Residue by residue: a nanobody on the EH domain of Increased rDNA silencing protein 4

The target is the EH domain of Increased rDNA silencing protein 4 from the yeast Yarrowia lipolytica. EH domains are small helical modules, best known for recognising short peptides that contain an NPF motif. The binder is a nanobody, a single antibody domain that reaches its target mainly through three loops, CDR1, CDR2 and CDR3.

Target sequence: MSGENIGNDDVVVSDQNDAVHGYIVSRLWRRSRLPDERLSDIWELVDRCNDGTLDREGFLVGMWLVDQCLYGRKLPNKVDPRVWGSVGRL
Starting binder sequence: QVQLVESGGGSVQAGGSLRLSCAASGRTDSINAMAWFRQAPGKERENVAVIKWIFDTTYYAESVKGRFTISRDNAKNTVYLQMNSLKPEDTAVYYCAASEKYSRYSHLESYSNYWGQGTQVTVSS

Co-folded model of the target and the binder:
């Protein structure tokens, strides 16, 4: 168990072997009212497990990308490797 | 240990319609995408349509866009291929496939873990 403080008290998942199931992600991301195709694009950008779940970093970057789209920004073709590195340090 | 059973194939005249069904059974909670492929005599198998589970996004081969629609019934673990405006070139054995991976690619050949036995579709001129 490592004490990560990501500011999301509603996440039931612990940090070591835990991943967020895609069903949970889809219900959460659909609250943004972004189109499902946009949400699918975000999922594909951050999905590193290829098993219907997102690891911690993928979930965090995915949430950030959802926010970026809500503020009118376009999705990148690829998430910058430096973004992955910065989220991993949190 | 997922079994896929296709149905709905048959013979139809050009311009007609058919609806294919693919029922998944067994340990279906591991499936993240399903697809239809087809193989005409003497040709390589080709991807026709894909549906991805998490956001229900779809992909279609260019040759079928606007004519074919893939959809699913979550409650029944069943995927459908509605085929309209059929052409003789659509004659093939149609296969259902399922993948445990949520692939970044629009095609699932490399990632498909399970395949059905196929159902024949014949479109006469």
């Amino acid at each position: 168990m490592s004490g990560e403080n990501i500011g999301n008290d509603d996440v039931v998942v612990s940090d070591q072997n835990d991943a967020v199931h895609g069903y949970i992600v889809s219900r959460l991301w659909r609250r943004s009212r972004l189109p499902d195709e946009r949400l699918s694009d975000i999922w594909e950008l951050v999905d590193r497990c290829n098993d219907g779940t997102l690891d911690r970093e993928g979930f965090l970057v995915g949430m950030w990308l959802v926010d970026q789209c809500l503020y009118g920004r376009k999705l990148p073709n690829k998430v910058d490797p430096r973004v992955w590195g910065s989220v991993g340090r949190l | 240990q997922v079994q896929l059973v296709e149905s709905g194939g048959g013979s139809v005249q050009a311009g007609g319609s058919l609806r294919l069904s693919c029922a998944a059974s067994g340990r279906t909670d591991s499936i993240n995408a399903m697809a239809w492929f087809r193989q005409a005599p003497g040709k390589e198998r080709e991807n026709v349509a894909v549906i991805k589970w998490i956001f229900d996004t779809t992909y279609y081969a260019e040759s079928v866009k606007g004519r074919f629609t893939i959809s699913r019934d979550n409650a029944k673990n069943t995927v459908y291929l509605q085929m309209n405006s059929l052409k003789p070139e659509d004659t093939a054995v149609y296969y259902c496939a399922a993948s445990e991976k949520y692939s970044r690619y629009s095609h699932l050949e490399s990632y498909s873990n399970y395949w059905g036995q196929g159902t024949q579709v014949t479109v006469s001129s």

Residues are numbered sequentially along each chain as shown, not by an antibody numbering scheme. Structures and outcomes alike are computed, not measured: the effects on binding described here are plausible, but they remain predictions.

The site on the target combines helices and a loop. The helices supply G22, S26, W29, R30, D36, E37, L39, S40, W43 and E44; the loop supplies N50, D51 and G52. It therefore offers greasy surface around W29, L39 and W43, small residues at G22 and G52, and several acidic side chains.

In the starting model, the binder's CDR2 does most of the work. K52 forms a salt bridge with the target's E44, I54 rests against G22, W43 and G52, and F55 sits among S26, W29, L39, S40 and W43. T57 touches E37 and S40 and hydrogen-bonds to S40. From CDR3, Y102 hydrogen-bonds to S40 and leans on W43.

Each variant below is compared with the template, meaning the best design so far. A variant becomes the new template only if it is superior by the score, which ranks predicted binding; otherwise its edits are dropped.

Variant 1. The edit is R104L, in the binder's CDR3. R104 makes only a light contact with the target's E44, and the edit swaps a long, positively charged side chain for a shorter, nonpolar one. By the score, the variant is level with the template, which stays in place. L104 has no steady partner on the target, while the backbone of the neighboring S103 picks up a hydrogen bond to N50. Perhaps little is lost because the arginine's contact was slight to begin with.

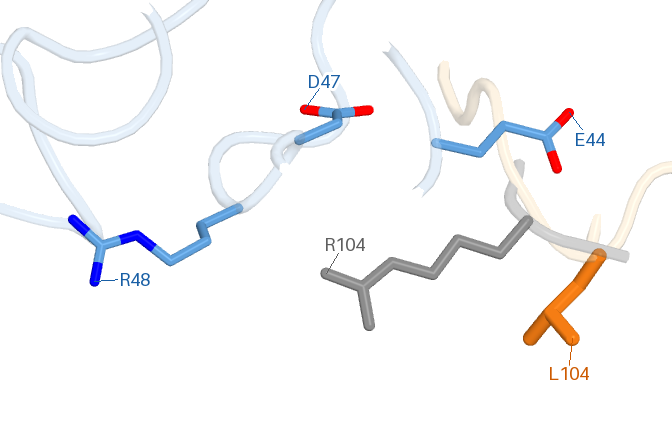
Close-up of R104L, with the old side chain in gray, the new one in orange and the target's E44, D47 and R48 in blue. Dashes in these pictures mark polar contacts in a single prediction; some don't hold up in repeat predictions, and the text doesn't count them.

Variant 2. The edit is N32A, in CDR1. N32 lightly touches the target's D51 and G52, in the loop at the edge of the site. Alanine removes the polar amide and most of the side chain's length. The variant is inferior by the score, and the template is kept. The model does not settle on a reliable placement, so no new contacts can be read. A likely reason is that alanine is too small to replace even the light contact asparagine makes.

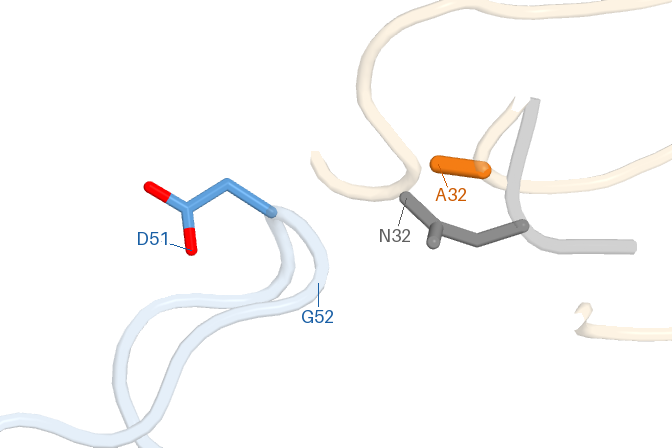
Close-up of N32A beside the target's D51 and G52.

Variant 3. The edit is I54V, in CDR2. I54 lies against the target's G22, W43 and G52, and valine keeps the nonpolar character with one carbon fewer. Scored against the template, this variant is inferior, so isoleucine remains. The predicted placement is too uncertain to show what V54 touches. The loss of nonpolar bulk beside W43 may be the cause.

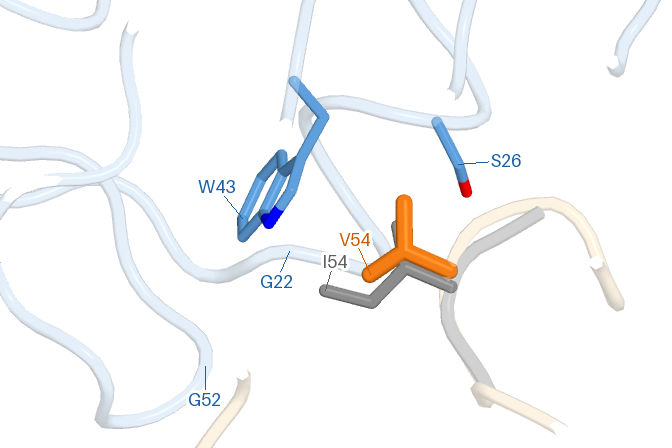
Close-up of I54V with the target's G22, S26, W43 and G52.

Variant 4. The edit is I54H, at the same CDR2 position, where isoleucine meets G22, W43 and G52. Histidine brings a ring of moderate size, but a polar one. It is far inferior by the score, and the template does not change. Again no dependable placement emerges. Polarity is the probable problem, since the isoleucine's surroundings include the broad, greasy face of a tryptophan.

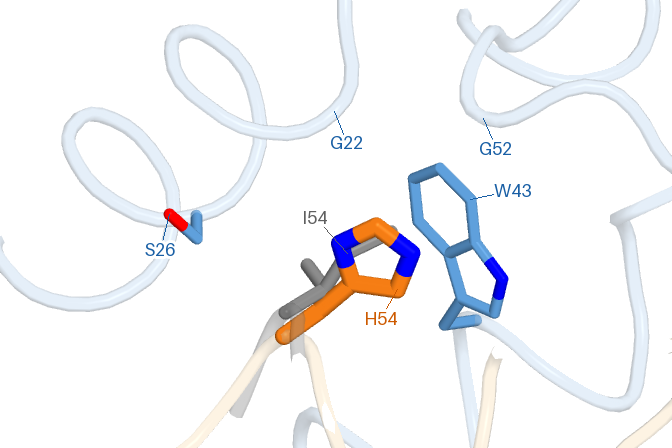
Close-up of I54H with the target's G22, S26, W43 and G52.

Variant 5. The edits are W53F + Y111E, one in CDR2 and one in CDR3. Neither W53 nor Y111 has a steady contact with the target. The first edit exchanges one aromatic residue for a smaller one; the second replaces an aromatic residue with an acidic one. This variant is superior by the score, so both edits are carried forward in a new template. F53 and E111 still touch nothing steadily, and T57 loses its hydrogen bond to S40. The contacts do not explain the gain, nor can it be assigned to either edit.

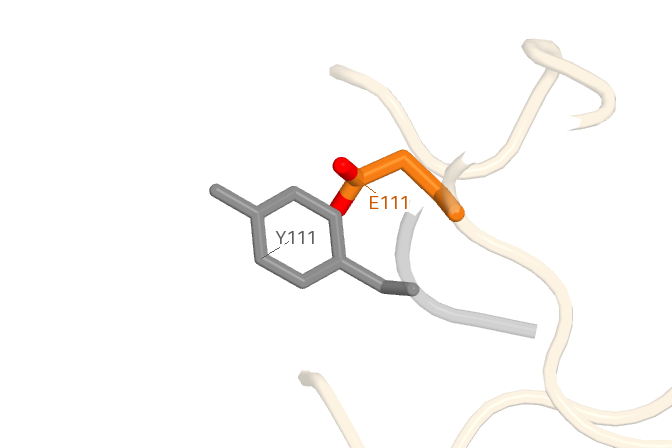
Close-up of Y111E, which has no target residue close enough to be drawn.

Variant 6. The edit is T57S, in CDR2. In the new template T57 rests against the target's D36. Serine keeps the hydroxyl group but drops a methyl. The score places the variant below the template: it is inferior, and threonine stays. S57 does hydrogen-bond to S40, yet the contact with D36 disappears, as does a hydrogen bond from the backbone of R104 to E44. The missing methyl may cost more in packing than the hydrogen bond returns.

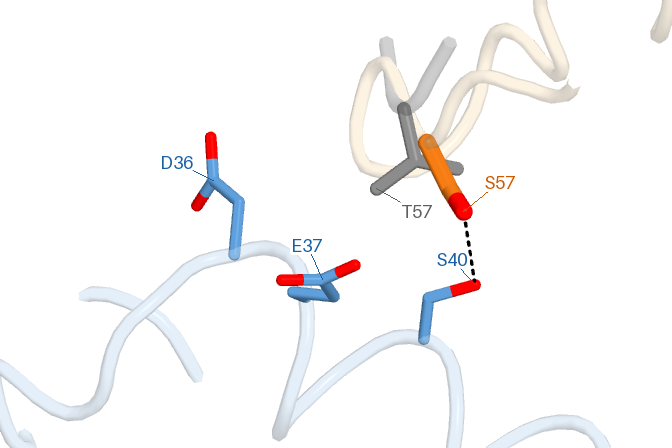
Close-up of T57S with the target's D36, E37 and S40.

Variant 7. The edit is E100Q, in CDR3. E100 brushes the target's N50, and glutamine has nearly the same shape without the negative charge. The two designs are level by the score, and the template is retained. Q100 brushes N50 just as lightly, and T57 regains its hydrogen bond to S40. The charge probably matters little here because its nearest partner, an asparagine, is neutral.

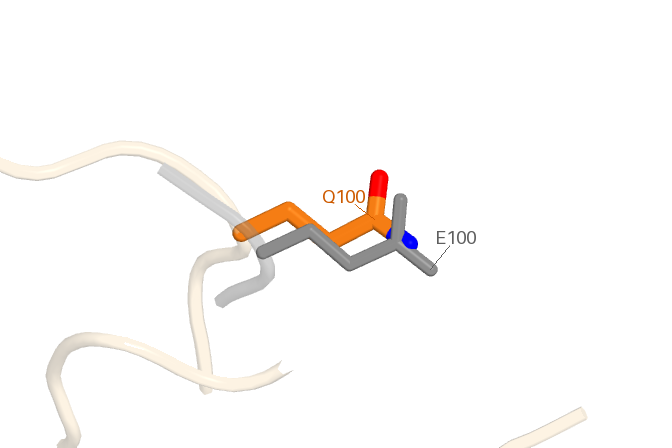
Close-up of E100Q, which has no target residue close enough to be drawn.

Variant 8. The edits are D56N + Y102Q, in CDR2 and CDR3. D56 lightly touches the target's R30. Y102 hydrogen-bonds to S40 and packs against S40, W43 and E44. The pair removes a negative charge at one position and an aromatic ring at the other. Neither superior nor inferior by the score, the variant leaves the template as it was. N56 still grazes R30, while Q102 hydrogen-bonds to both S40 and E44 and lies against W43 and E44. Glutamine's polar group may make up for the lost ring, though the paired edits could also be offsetting each other.

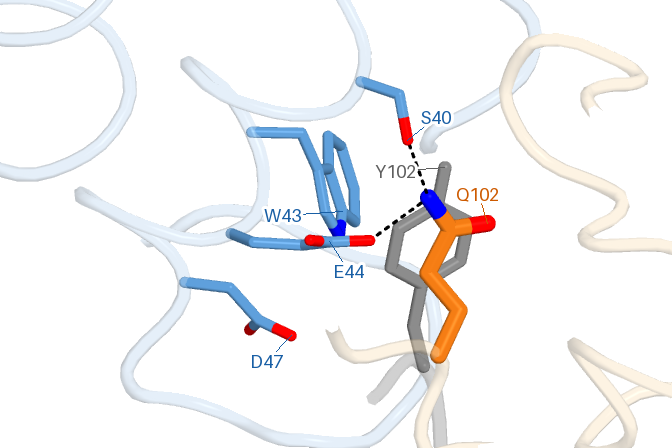
Close-up of Y102Q with the target's S40, W43, E44 and D47.

Variant 9. The edit is Y102W, in CDR3. Here the tyrosine that hydrogen-bonds to S40 and packs on S40, W43 and E44 gives way to a larger aromatic residue without the hydroxyl. The result is inferior by the score, and Y102 is kept. W102 touches only W43, and the backbone of R104 lets go of E44. The side chain of N32 gains a hydrogen bond to the backbone of D51, evidently not enough to compensate. The lost polar contact with S40 is a likely contributor.

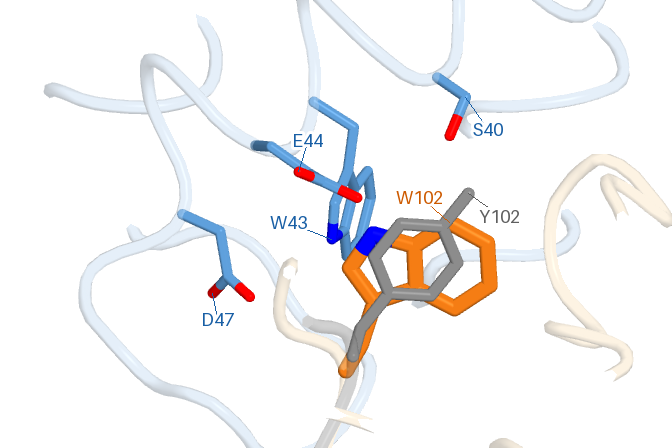
Close-up of Y102W with the target's S40, W43, E44 and D47.

Variant 10. The edits are F55Q + T57S, both in CDR2. F55 sits among S26, W29, L39, S40 and W43, and its backbone hydrogen-bonds to R30; T57 rests on D36. A polar chain replaces the aromatic ring, alongside the serine already seen in variant 6. Judged by the score, the pair is far inferior, and neither edit is kept. The placement is unreliable, so new contacts cannot be read. Since T57S alone costs less, Q55 probably adds to the damage, as a polar chain suits a greasy pocket poorly.

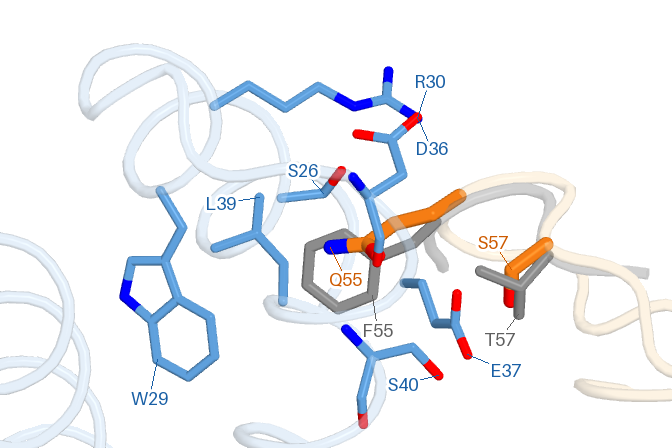
Close-up of F55Q + T57S with the target's S26, W29, R30, D36, E37, L39 and S40.

Variant 11. The edits are N32K + Y102W, in CDR1 and CDR3. N32 lightly touches D51 and G52, and Y102 has its hydrogen bond to S40 and its packing on S40, W43 and E44. Lysine introduces a long positive chain near an acidic residue. The score puts this variant far below the template; it is far inferior, and both edits are dropped. No trustworthy placement results. Y102W is already inferior alone, and the larger drop hints that K32 does not help, despite the nearby negative charge of D51.

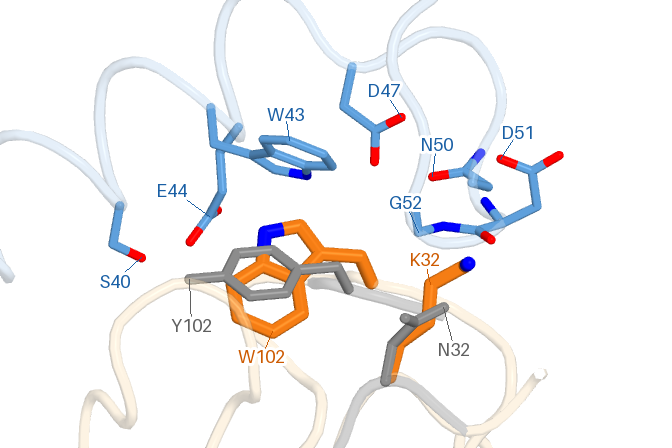
Close-up of N32K + Y102W, laid onto the earlier design's pose, with the target's S40, W43, E44, D47, N50, D51 and G52.

Variant 12. The edits are F55Y + R104F, in CDR2 and CDR3. F55 occupies its pocket of S26, W29, L39, S40 and W43, with a backbone hydrogen bond to R30. R104 now forms a salt bridge with E44, and its backbone hydrogen-bonds to the same residue. One edit adds a hydroxyl to a ring; the other trades a charge for a ring. By the score the variant is far inferior, and the template stands. Y55 touches S26, R30, D36, L39 and S40 but neither tryptophan, and F104 has no steady partner. T57 leaves D36, though K101 now packs against N50. The lost salt bridge and the lost tryptophan contacts are both plausible causes, and they cannot be separated here.

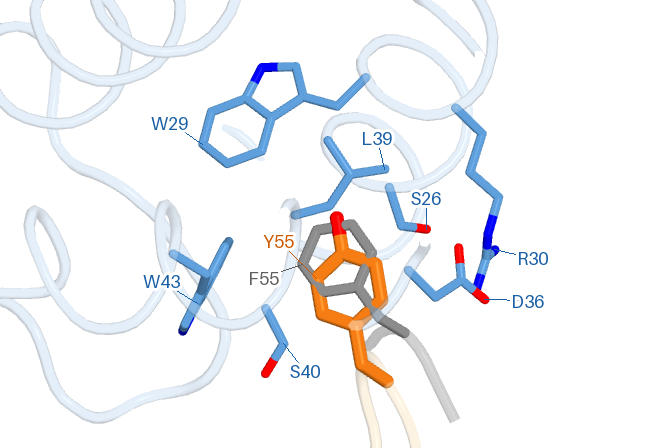
Close-up of F55Y with the target's S26, W29, R30, D36, L39, S40 and W43.

Variant 13. The edits are K52H + F55Y, both in CDR2. K52 holds a salt bridge with the target's E44, and F55 fills the pocket described above. Histidine is shorter than lysine and mostly uncharged at neutral pH. This combination, too, is far inferior by the score, and it is set aside. Without a dependable placement, the contacts say nothing further. Weaker charge pairing with E44 may contribute, but the tyrosine may as well.

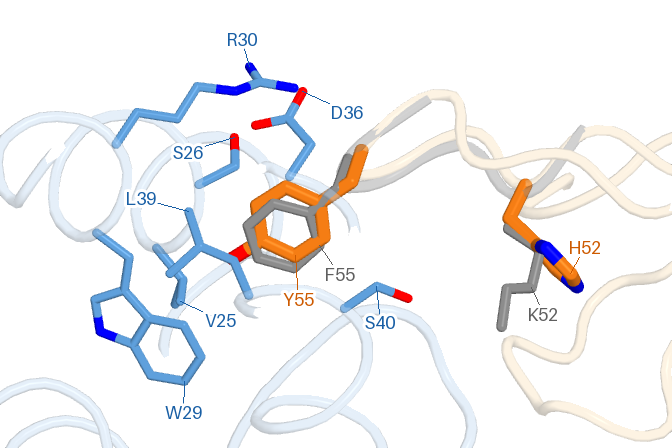
Close-up of K52H + F55Y with the target's V25, S26, W29, R30, D36, L39 and S40.

Variant 14. The edits are I54S + R104Y, in CDR2 and CDR3. I54 packs against G22 and W43, while R104 pairs with E44 through both its charge and its backbone. Serine is small and polar; tyrosine is aromatic and uncharged. Far inferior by the score, the variant gives no reason to move the template. Its placement is uncertain. The pair removes nonpolar bulk and a positive charge together, and either loss could matter.

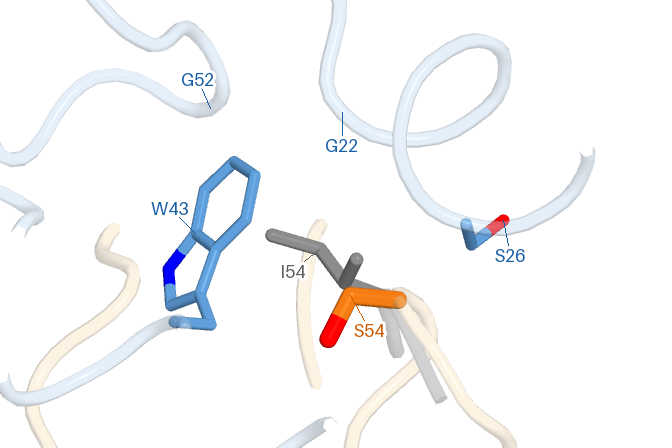
Close-up of I54S with the target's G22, S26, W43 and G52.

Variant 15. The edit is F55L, in CDR2. The phenylalanine touches S26, W29, L39, S40 and W43, and its backbone hydrogen-bonds to R30. Leucine is also nonpolar, but smaller and without a ring. The variant is inferior by the score, and F55 stays. The binder shifts in its predicted pose: L55 keeps S26, L39 and S40 but loses both tryptophans. I54 gains G52, while Y102 loses its hydrogen bond to S40 and its contact with E44, and the backbone of R104 also loses E44. The probable reason is that leucine lacks the size and aromatic surface to fill the space between the tryptophans.

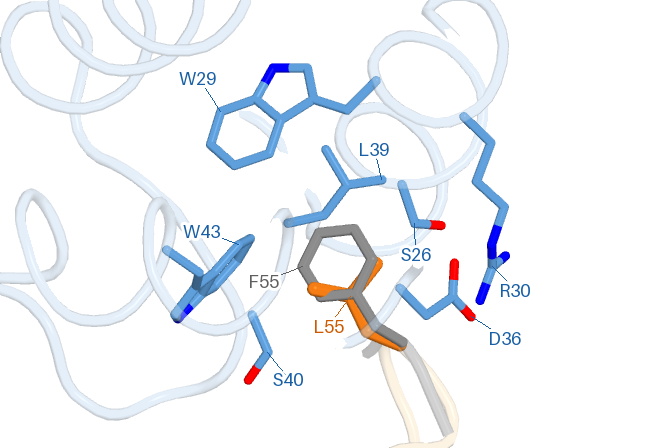
Close-up of F55L with the target's S26, W29, R30, D36, L39, S40 and W43.

Variant 16. The edits are K52Q + F55M, both in CDR2. K52 forms the salt bridge with E44, and F55 fills its mostly greasy pocket. Glutamine is polar but neutral; methionine is nonpolar, flexible and not aromatic. The score again falls a long way: the variant is far inferior, and the template is unchanged. No reliable placement is predicted. Losing the charge opposite E44 and losing the ring are both reasonable suspects.

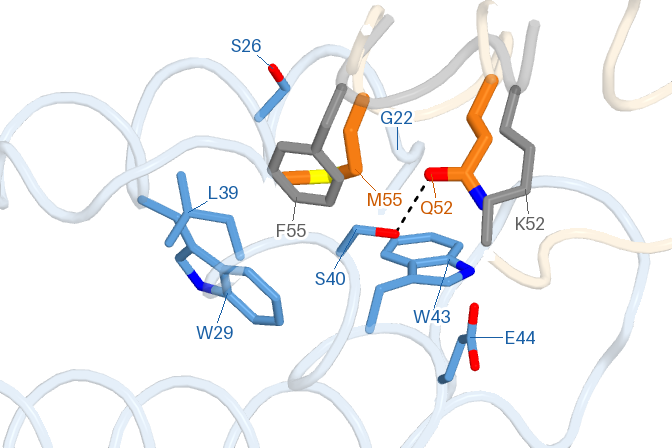
Close-up of K52Q + F55M with the target's G22, S26, W29, L39, S40, W43 and E44.

Variant 17. The edits are I54V + S103A, in CDR2 and CDR3. I54 packs against G22 and W43, and S103 lightly touches E44. Both replacements are slightly smaller than the originals, and the second also removes a hydroxyl. This variant is far inferior by the score, so neither edit is carried forward. V54 still meets G22 and W43, and A103 grazes N50 instead of E44. Y102 loses its contact with E44, and the backbone of R104 loses its hydrogen bond there. These changes seem modest for so large a drop, and the contacts do not fully explain it.

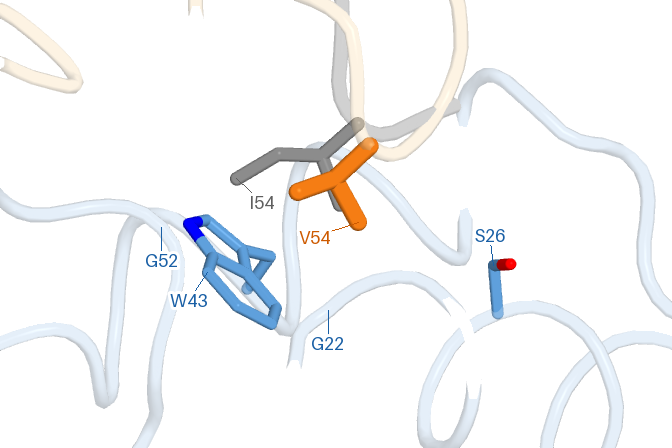
Close-up of I54V with the target's G22, S26, W43 and G52.

Variant 18. The edits are F55Y + D56Q, neighbors in CDR2. F55 has its pocket and its backbone hydrogen bond to R30, while D56 lightly touches the same arginine. The pair adds a hydroxyl to the ring and removes a negative charge beside it. It is far inferior by the score, and the template remains. The placement cannot be trusted, so the shares of the two edits stay unknown. An added polar group in a mostly greasy pocket is one possible cause.

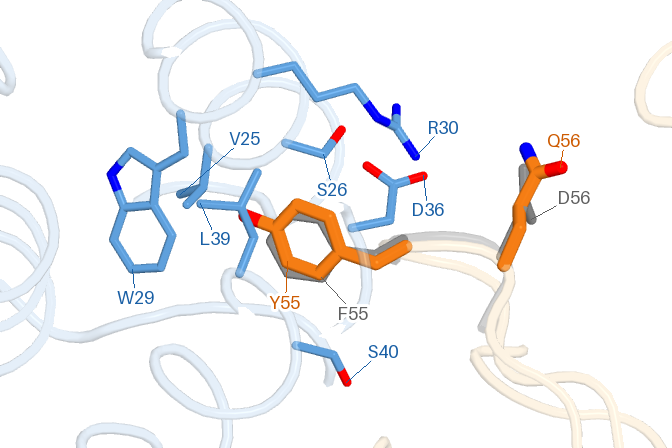
Close-up of F55Y + D56Q with the target's V25, S26, W29, R30, D36, L39 and S40.

Variant 19. The edit is N32L, in CDR1. N32 lightly touches the target's D51 and G52, and leucine is similar in size but nonpolar. The variant is superior by the score, and N32L joins W53F and Y111E in the template. L32 now packs against D51 and G52, turning a glancing contact into a fuller one. Nonpolar bulk is the likely advantage, which also fits the poorer showing of the much smaller alanine.

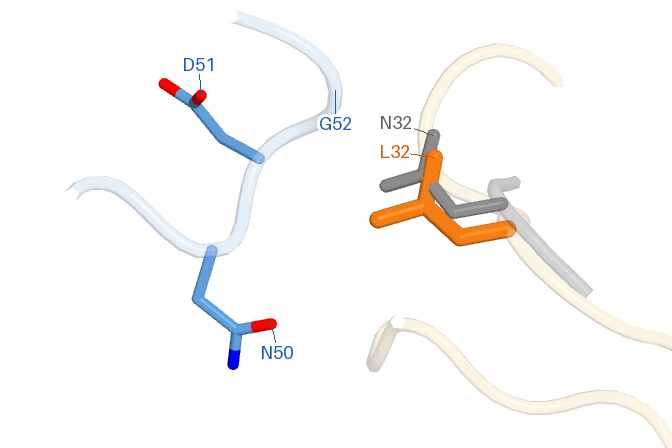
Close-up of N32L with the target's N50, D51 and G52.

The best design overall carries W53F, Y111E and N32L. It is far superior to the starting design by the score, and its predicted interface is modelled with moderate confidence.

Final binder sequence: QVQLVESGGGSVQAGGSLRLSCAASGRTDSILAMAWFRQAPGKERENVAVIKFIFDTTYYAESVKGRFTISRDNAKNTVYLQMNSLKPEDTAVYYCAASEKYSRYSHLESESNYWGQGTQVTVSS

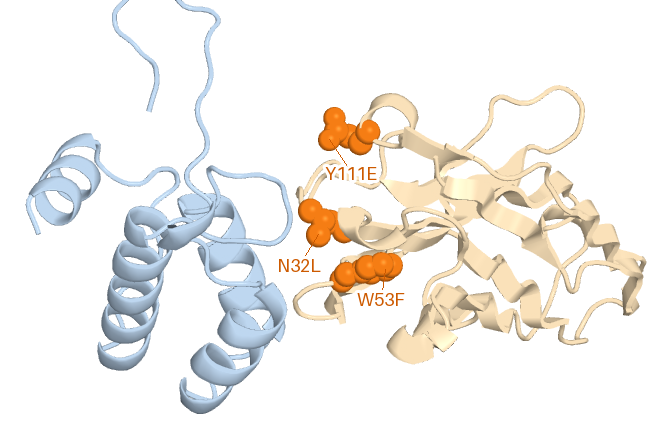
The whole final complex, with the target in pale blue, the binder in pale orange and the side chains that differ from the start as orange spheres.

What does this target want from a binder? The predictions favor a nonpolar core in CDR2. Position 54 wants isoleucine, against G22 and W43: valine alone is inferior, histidine far more so, and serine fails in company with another edit. Position 55 wants phenylalanine, between W29 and W43. Leucine alone is inferior; tyrosine, glutamine and methionine are far inferior, though each was tried only alongside a second edit.

Around that core, the predictions favor matched polar and charged contacts. At 57, threonine does better than serine. At 102, tyrosine is preferred to tryptophan, while glutamine appears tolerable, judging from one paired variant. Lysine at 52 and arginine at 104 both face the acidic E44, and keeping their positive charge is the cautious choice. The evidence is incomplete, however: K52 was changed only together with F55, and R104L alone was level in the starting design.

At the edge of the site, position 32 favors a nonpolar side chain long enough to cover D51 and G52. Leucine serves, alanine does not, and lysine looks unpromising from its single paired trial. Position 100 tolerates the loss of its charge. F53 and E111 are worth keeping as a pair, although their contacts do not show why.

What to avoid, on these predictions, is shrinking or adding polarity to the side chains at 54 and 55, and giving up the tyrosine's hydrogen bond to S40 for a bulkier ring.